Engineer: The target is a plasmid stabilization protein from Prolixibacteraceae: MRISFLSGFEKDLARSKDHALAKIVFQCIQQFEQADTLDEIPNVKKLKGHPTAYRYRKGKYRIGFFFENDTIIFAAFAPRSKIYSKFP

The starting nanobody, numbered sequentially like the target, is: QVQLVETGGGLVQPGGSLRLSCTASGFHLILYSMNWVRQAPGKGLEWLSGISRDGGTTSYADSVKGRFTISRDNAKNTLYLQMNSLQPDDTAVYFCARAGLGSTRLGLDALVYWGQGTQVTVSS

Backbone model:
Amino acid sequence: MRISFLSGFEKDLARSKDHALAKIVFQCIQQFEQADTLDEIPNVKKLKGHPTAYRYRKGKYRIGFFFENDTIIFAAFAPRSKIYSKFP
Amino acid sequence: QVQLVETGGGLVQPGGSLRLSCTASGFHLILYSMNWVRQAPGKGLEWLSGISRDGGTTSYADSVKGRFTISRDNAKNTLYLQMNSLQPDDTAVYFCARAGLGSTRLGLDALVYWGQGTQVTVSS
Repeated sequence: MRISFLSGFEKDLARSKDHALAKIVFQCIQQFEQADTLDEIPNVKKLKGHPTAYRYRKGKYRIGFFFENDTIIFAAFAPRSKIYSKFP
Repeated sequence: QVQLVETGGGLVQPGGSLRLSCTASGFHLILYSMNWVRQAPGKGLEWLSGISRDGGTTSYADSVKGRFTISRDNAKNTLYLQMNSLQPDDTAVYFCARAGLGSTRLGLDALVYWGQGTQVTVSS
């Protein structure tokens, strides 16, 4: 699938000093790039209240993205407790 | 703050070799494709080589193909350029440069952040 990023996602990553977290994000990006459909990706939930917003779960962290025009748009990255205030 | 620092430049005789390093800080190298670019005295920028985030895809300009090898060590947040069979025409300031997040393009026009450069001089 096609992948893009909002500036907020990059800012979230830059704030993290955890190299293990960067590896998690790298693996997530690679998984979405290699998949042909969103249904192939585990741990994804469509969010109510927005027509194209989704959340990907990995451990204690969440990745918020939009899926529009066959493109994954990564928008936010935060701990579970904080993702709802940041995304959508 | 995003910072890229090149090291390993210097004076080398024709036919010699150098290995350049580019150390990144303020971002995680594993998330970005990376590039080497040079500027010879009085000339424009020349894109030399690029490498994908996972290192699985590399690309080279025809002028350096077969002589230069790009590599990365994501654990050390460092990009490398091995330069062999150096000639006087390789004399330049060498820069590492980062593409934007999510860019899969390699080449000069995809580059967003640049290092300060390191001088390479090839002379007898």

Analyst: Every structure and outcome here comes from prediction, and none from measurement.

Engineer: The first variant is L111I, in the binder's CDR3. What does it do?

Analyst: The starting design has no reliable placement on the target, so Leu111's contacts are unknown. Predicted binding is improved, and this variant becomes the incumbent. Ile111 makes no lasting target contact, so its beta-branched side chain may act indirectly, by shaping the loop.

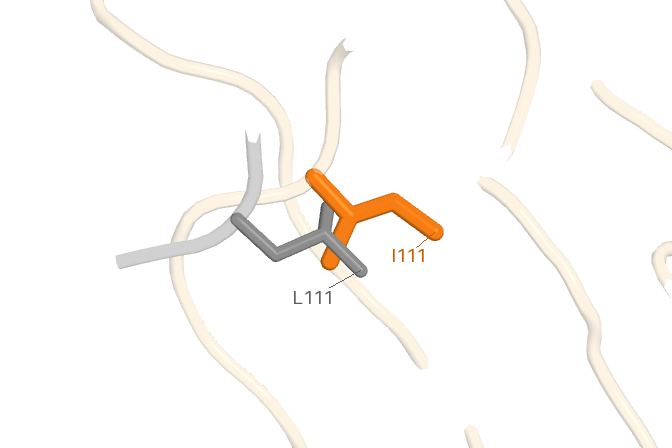
L111I, with the old side chain gray and the new one orange; target residues, blue in close-ups, are too distant to appear here. Throughout, dashed lines are the polar contacts of just the one model drawn; the text goes by what most predictions agree on, which may be fewer bonds.

Engineer: What about D54T in CDR2 together with L101W in CDR3?

Analyst: Asp54 rests against the target's Phe26 and hydrogen-bonds to its Gln30, while Leu101 lies against target Phe5 and Glu10. Predicted binding is greatly reduced, so the incumbent stays. No dependable pose emerges. Tryptophan may be too bulky and threonine may miss the hydrogen bond, but this pair alone cannot separate the two.

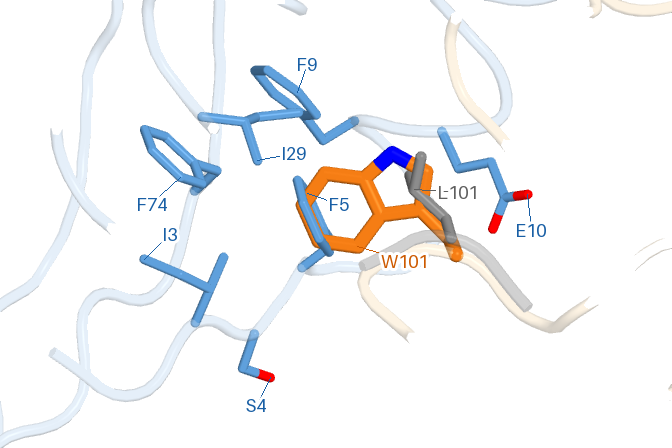
L101W overlaid on the earlier pose, with target residues including Phe5, Phe9 and Glu10.

Engineer: How do H28S and I30R, both in CDR1, fare?

Analyst: His28 hydrogen-bonds to the backbone of target Ser16 and touches Lys17 and Ala22. Ile30 sits on the target's helical Ala22, Lys23 and Phe26. The pair is predicted to diminish binding and is dropped. Its placement is uncertain. Serine may be too short to reach the target loop, and arginine would bring positive charge to a largely nonpolar patch beside Lys23.

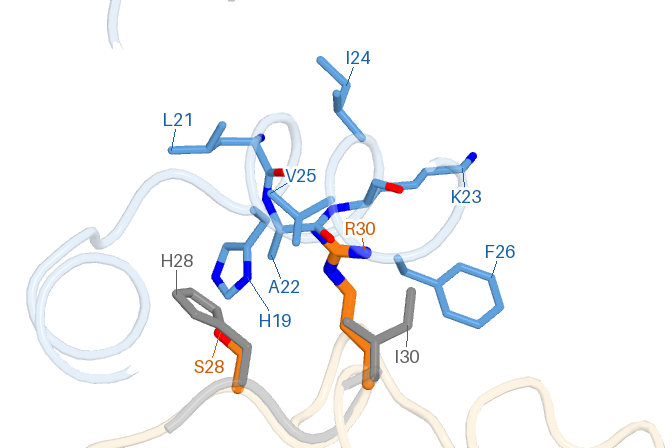
H28S and I30R overlaid on the earlier pose, near target His19, Ala22, Lys23 and Phe26.

Engineer: And D54T by itself?

Analyst: This again replaces the aspartate that meets target Phe26 and Gln30. Predicted binding is reduced, so Asp54 stays. The variant has no trustworthy pose, but threonine's hydroxyl may be a poor substitute for a carboxylate beside Gln30. The loss is smaller than with L101W included, suggesting that the tryptophan adds harm of its own.

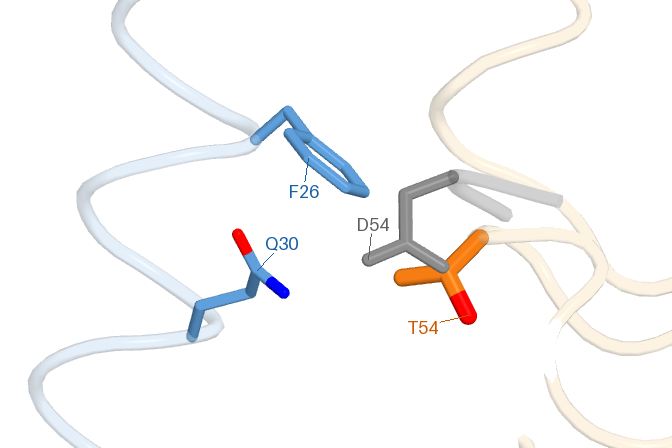
D54T beside target Phe26 and Gln30.

Engineer: What happens with L101R?

Analyst: Leu101 contacts Phe5 on a target strand and Glu10 on a target helix. The mutation is predicted to be strongly deleterious and is discarded. The complex cannot be modelled with confidence. Arginine could in principle pair with Glu10, but a compact hydrocarbon against the Phe5 ring seems to matter more.

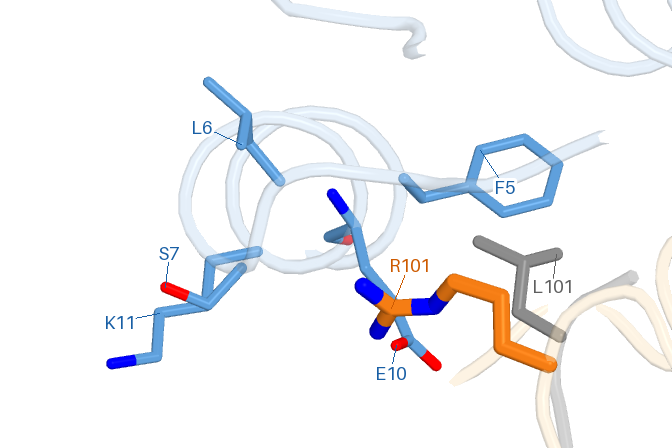
L101R overlaid on the earlier pose, near target Phe5, Glu10 and Lys11.

Engineer: Suppose the binder takes two aromatic residues, H28F and D54W.

Analyst: His28 meets target Ser16, Lys17 and Ala22, and Asp54 meets target Phe26 and Gln30. Predicted binding is sharply reduced, and neither mutation is kept. No clear binding arrangement remains. Phenylalanine lacks histidine's hydrogen-bonding nitrogens, and tryptophan is far larger than aspartate, so either could be responsible.

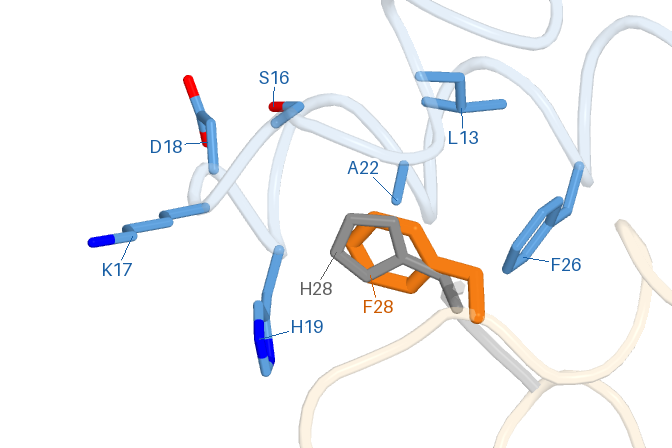
H28F with target residues including Ser16, Lys17 and Ala22.

Engineer: What do Y32L in CDR1 and R53D in CDR2 do together?

Analyst: Tyr32 hydrogen-bonds to target Glu10. Arg53 leans on target Phe26 and forms a salt bridge with Glu33. The combination is predicted to diminish binding greatly, so the incumbent stands. With no reliable pose, I can only infer why: leucine has no hydroxyl to offer Glu10, and aspartate would face Glu33 with a like charge.

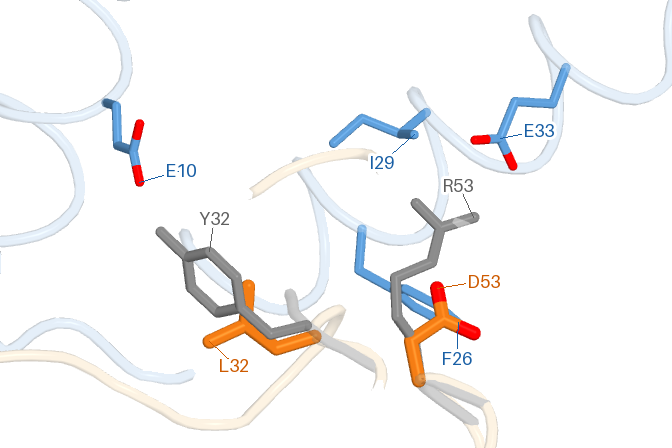
R53D and Y32L overlaid on the earlier pose, with target Glu10, Phe26, Ile29 and Glu33.

Engineer: How about H28P with R105G?

Analyst: His28 holds the target loop at Ser16 and Lys17, whereas Arg105 in CDR3 has no consistent target partner. This variant is predicted to be highly deleterious and is set aside. Its position on the target is unresolved. Proline removes the imidazole and restricts the backbone, while glycine could loosen CDR3, and both may contribute.

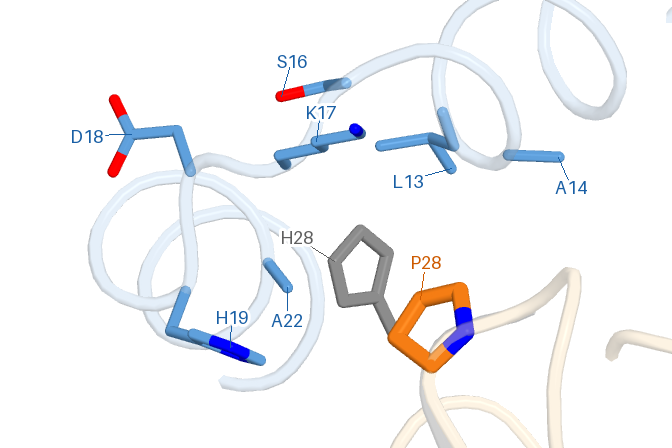
H28P overlaid on the earlier pose, near target Leu13, Ser16, Lys17 and Asp18.

Engineer: What comes of G100A and T104R, both in CDR3?

Analyst: Gly100 has no persistent target contact, and Thr104 only grazes target Glu33. The pair is predicted to boost binding, and both join L111I in the incumbent. Arg104 now lies against Glu33, while Ala100 still has no regular partner. A longer, positive side chain plausibly suits that acidic residue, although no salt bridge is modelled between them. Alanine may also stiffen the loop, so neither mutation gets sole credit.

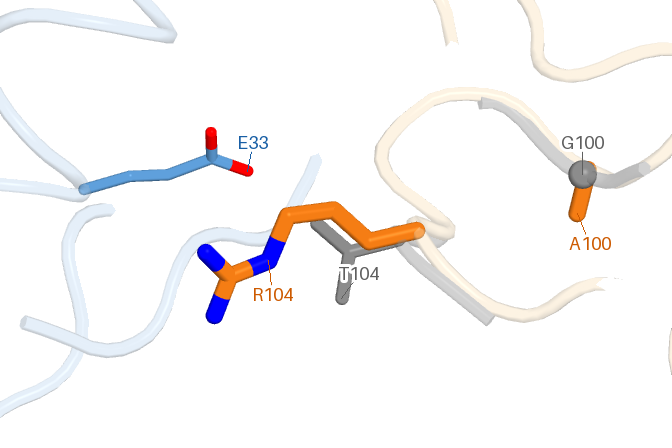
T104R and G100A, with target Glu33.

Engineer: And S33T in CDR1?

Analyst: The binder's Ser33 does not consistently touch the target. Predicted binding is improved, and the mutation is carried into the incumbent. Thr33 has no stable target partner either, so contacts do not explain the gain. The added methyl group might help support the neighboring CDR1 residues.

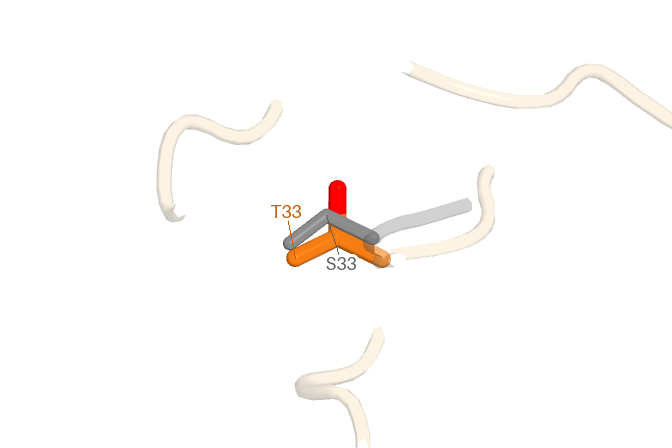
S33T, with no target residue near enough to be drawn.

Engineer: What if H28P is paired with A99G?

Analyst: In this incumbent, His28 hydrogen-bonds to the backbone of target Leu13 and touches Lys17, Asp18 and Ala22. Ala99 in CDR3 makes no sustained contact. Predicted binding is greatly reduced, and both mutations are dropped. There is no convincing pose. Every variant replacing His28 fares worse, which suggests that the histidine matters, but each carries a second mutation.

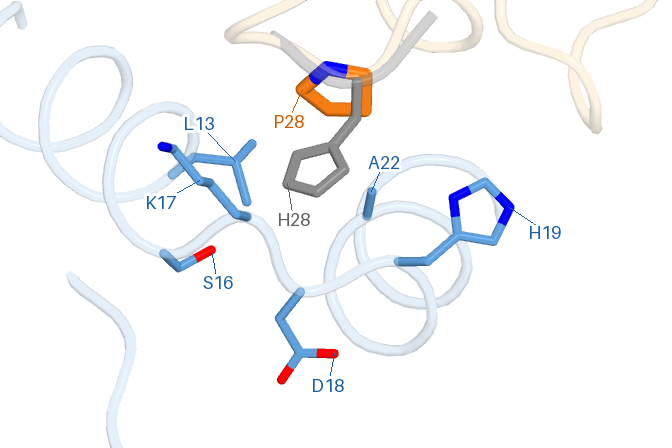
H28P with target residues including Leu13, Lys17, Asp18 and Ala22.

Engineer: How does I30W compare with the incumbent?

Analyst: Ile30 nestles against target Ala22, Lys23 and Phe26. Tryptophan is predicted to be severely deleterious, so isoleucine remains. The binder loses its well-defined placement. Hydrophobicity alone seems insufficient, perhaps because the broad indole cannot fit against this stretch of helix.

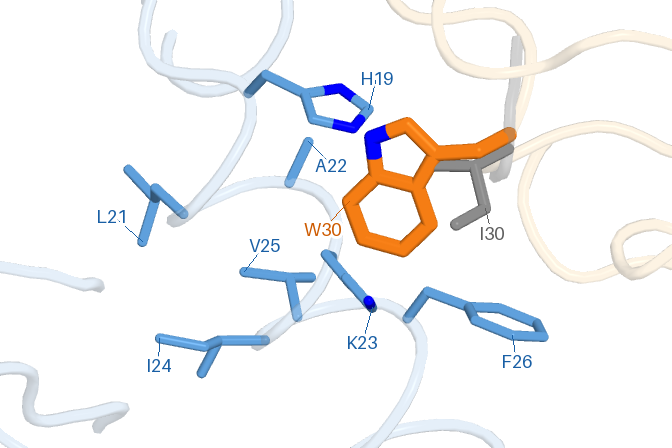
I30W overlaid on the earlier pose, near target Ala22, Lys23 and Phe26.

Engineer: What does R53Y do?

Analyst: Arg53 combines contact with target Phe26 and a salt bridge to Glu33. The mutation is predicted to diminish binding sharply and is rejected. Tyr53 touches target Phe26 and Ile29 and hydrogen-bonds to Glu33. The binder's Arg104 trades its packing against Glu33 for a salt bridge, and its Leu31 loses contact with target Leu13. These mixed changes do not clearly explain so large a loss, though positive charge at binder position 53 may be important, which also fits the R53D variant.

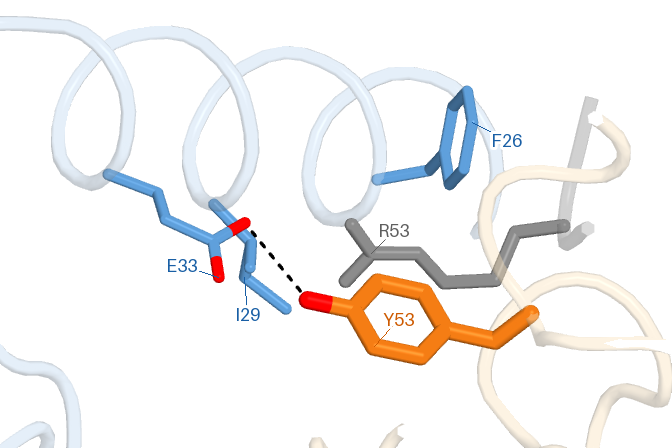
R53Y with target Phe26, Ile29 and Glu33.

Engineer: And exchanging one aromatic residue for another, with Y32W?

Analyst: Tyr32 supplies a hydrogen bond to target Glu10. Predicted binding is reduced by a wide margin, so tyrosine is retained. The variant cannot be placed reliably. Tryptophan can donate a hydrogen bond too, but its donor sits elsewhere on a larger ring system. A need for the tyrosine hydroxyl would fit both this result and the Y32L variant.

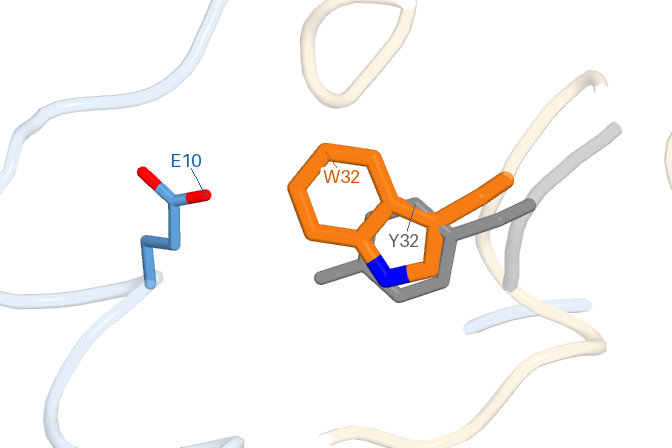
Y32W beside target Glu10.

Engineer: What about I30V, which removes a single carbon?

Analyst: Ile30 spans target Ala22, Lys23 and Phe26. The change is predicted to be strongly deleterious, and the incumbent holds. Val30 keeps Ala22 and Phe26 but no longer reaches Lys23, and the binder's Arg104 loses its packing against target Glu33. Taken with the tryptophan result, this suggests a narrow tolerance for size.

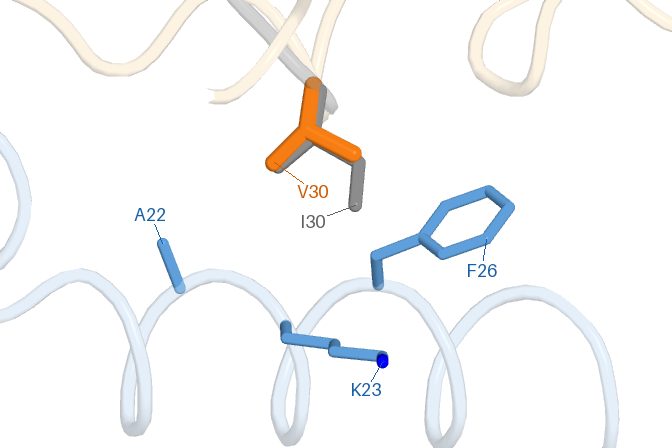
I30V with target Ala22, Lys23 and Phe26.

Engineer: How does I30M fare alongside R98N in CDR3?

Analyst: Ile30 covers that same helical patch, and Arg98 forms a salt bridge with target Glu10. Together the mutations are predicted to diminish binding greatly, and neither is adopted. Met30 still touches target Ala22, Lys23 and Phe26, but Asn98 has no lasting contact, and the binder's Arg104 no longer rests on target Glu33. The missing salt bridge is a plausible cause, though methionine's different shape could also contribute.

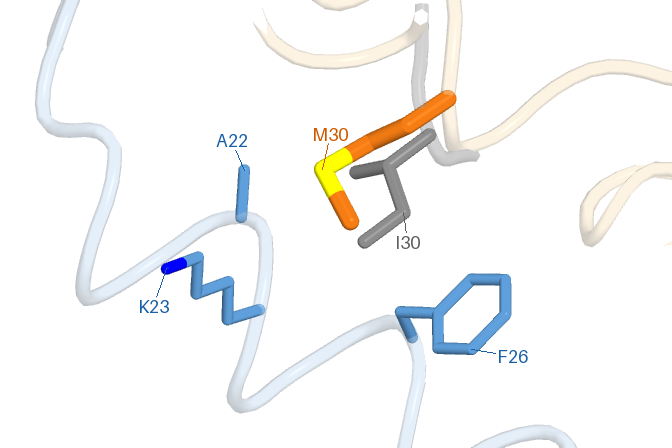
I30M with target Ala22, Lys23 and Phe26.

Engineer: What happens with L101N?

Analyst: Leu101 lies against target Phe5 and Glu10. Predicted binding is steeply reduced, so leucine stays. Asn101 still touches Phe5 and hydrogen-bonds to its backbone, but leaves Glu10. Elsewhere, binder Ile30 loses target Lys23, and binder Leu31 loses target Leu13. The new hydrogen bond apparently cannot repay the lost packing. With the arginine and tryptophan variants, this points to a preference for a medium-sized nonpolar side chain.

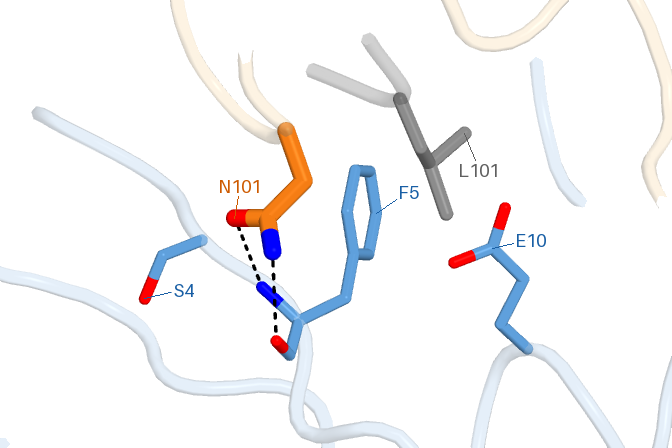
L101N with target Ser4, Phe5 and Glu10.

Engineer: Which design is best overall?

Analyst: The one carrying S33T, G100A, T104R and L111I. Its predicted binding is greatly improved over the start, and its interface is modelled with moderate confidence. Its sequence is: QVQLVETGGGLVQPGGSLRLSCTASGFHLILYTMNWVRQAPGKGLEWLSGISRDGGTTSYADSVKGRFTISRDNAKNTLYLQMNSLQPDDTAVYFCARAALGSRRLGLDAIVYWGQGTQVTVSS

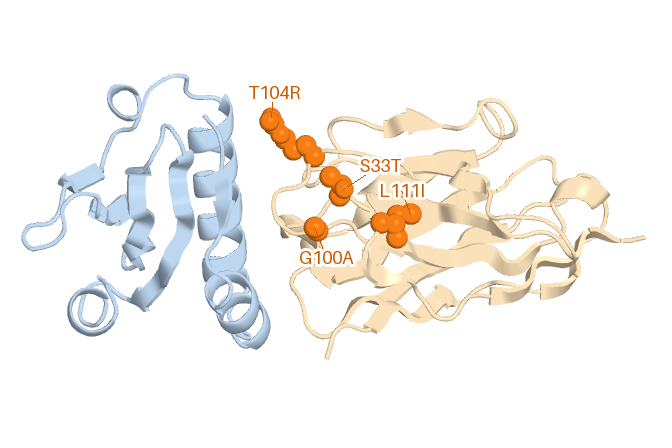
The final complex, with the target pale blue, the binder pale orange and side chains that differ from the start as orange spheres.

Engineer: So what does this target want from a binder?

Analyst: The predictions favor closely fitted aliphatic side chains on its nonpolar surfaces. Binder Ile30 covers target Ala22, Lys23 and Phe26, and binder Leu101 meets target Phe5. Binder Leu31, never mutated here, lies against target Leu13, Val25 and Phe26.

Around these, they favor polar partners: the binder's Tyr32 and Arg98 for target Glu10, its Arg53 and Arg104 for target Glu33, its Asp54 for target Gln30, and its His28 for the target backbone near the Lys17 loop. Conservative changes outside the direct contacts, such as S33T and L111I, are also predicted to be beneficial.

They disfavor tryptophan at the contact positions tried, shortening Ile30, making position 101 polar, and removing the positive charges that face the target's glutamates. The evidence for His28, Arg98 and Arg104 is less direct, because those positions change only alongside another.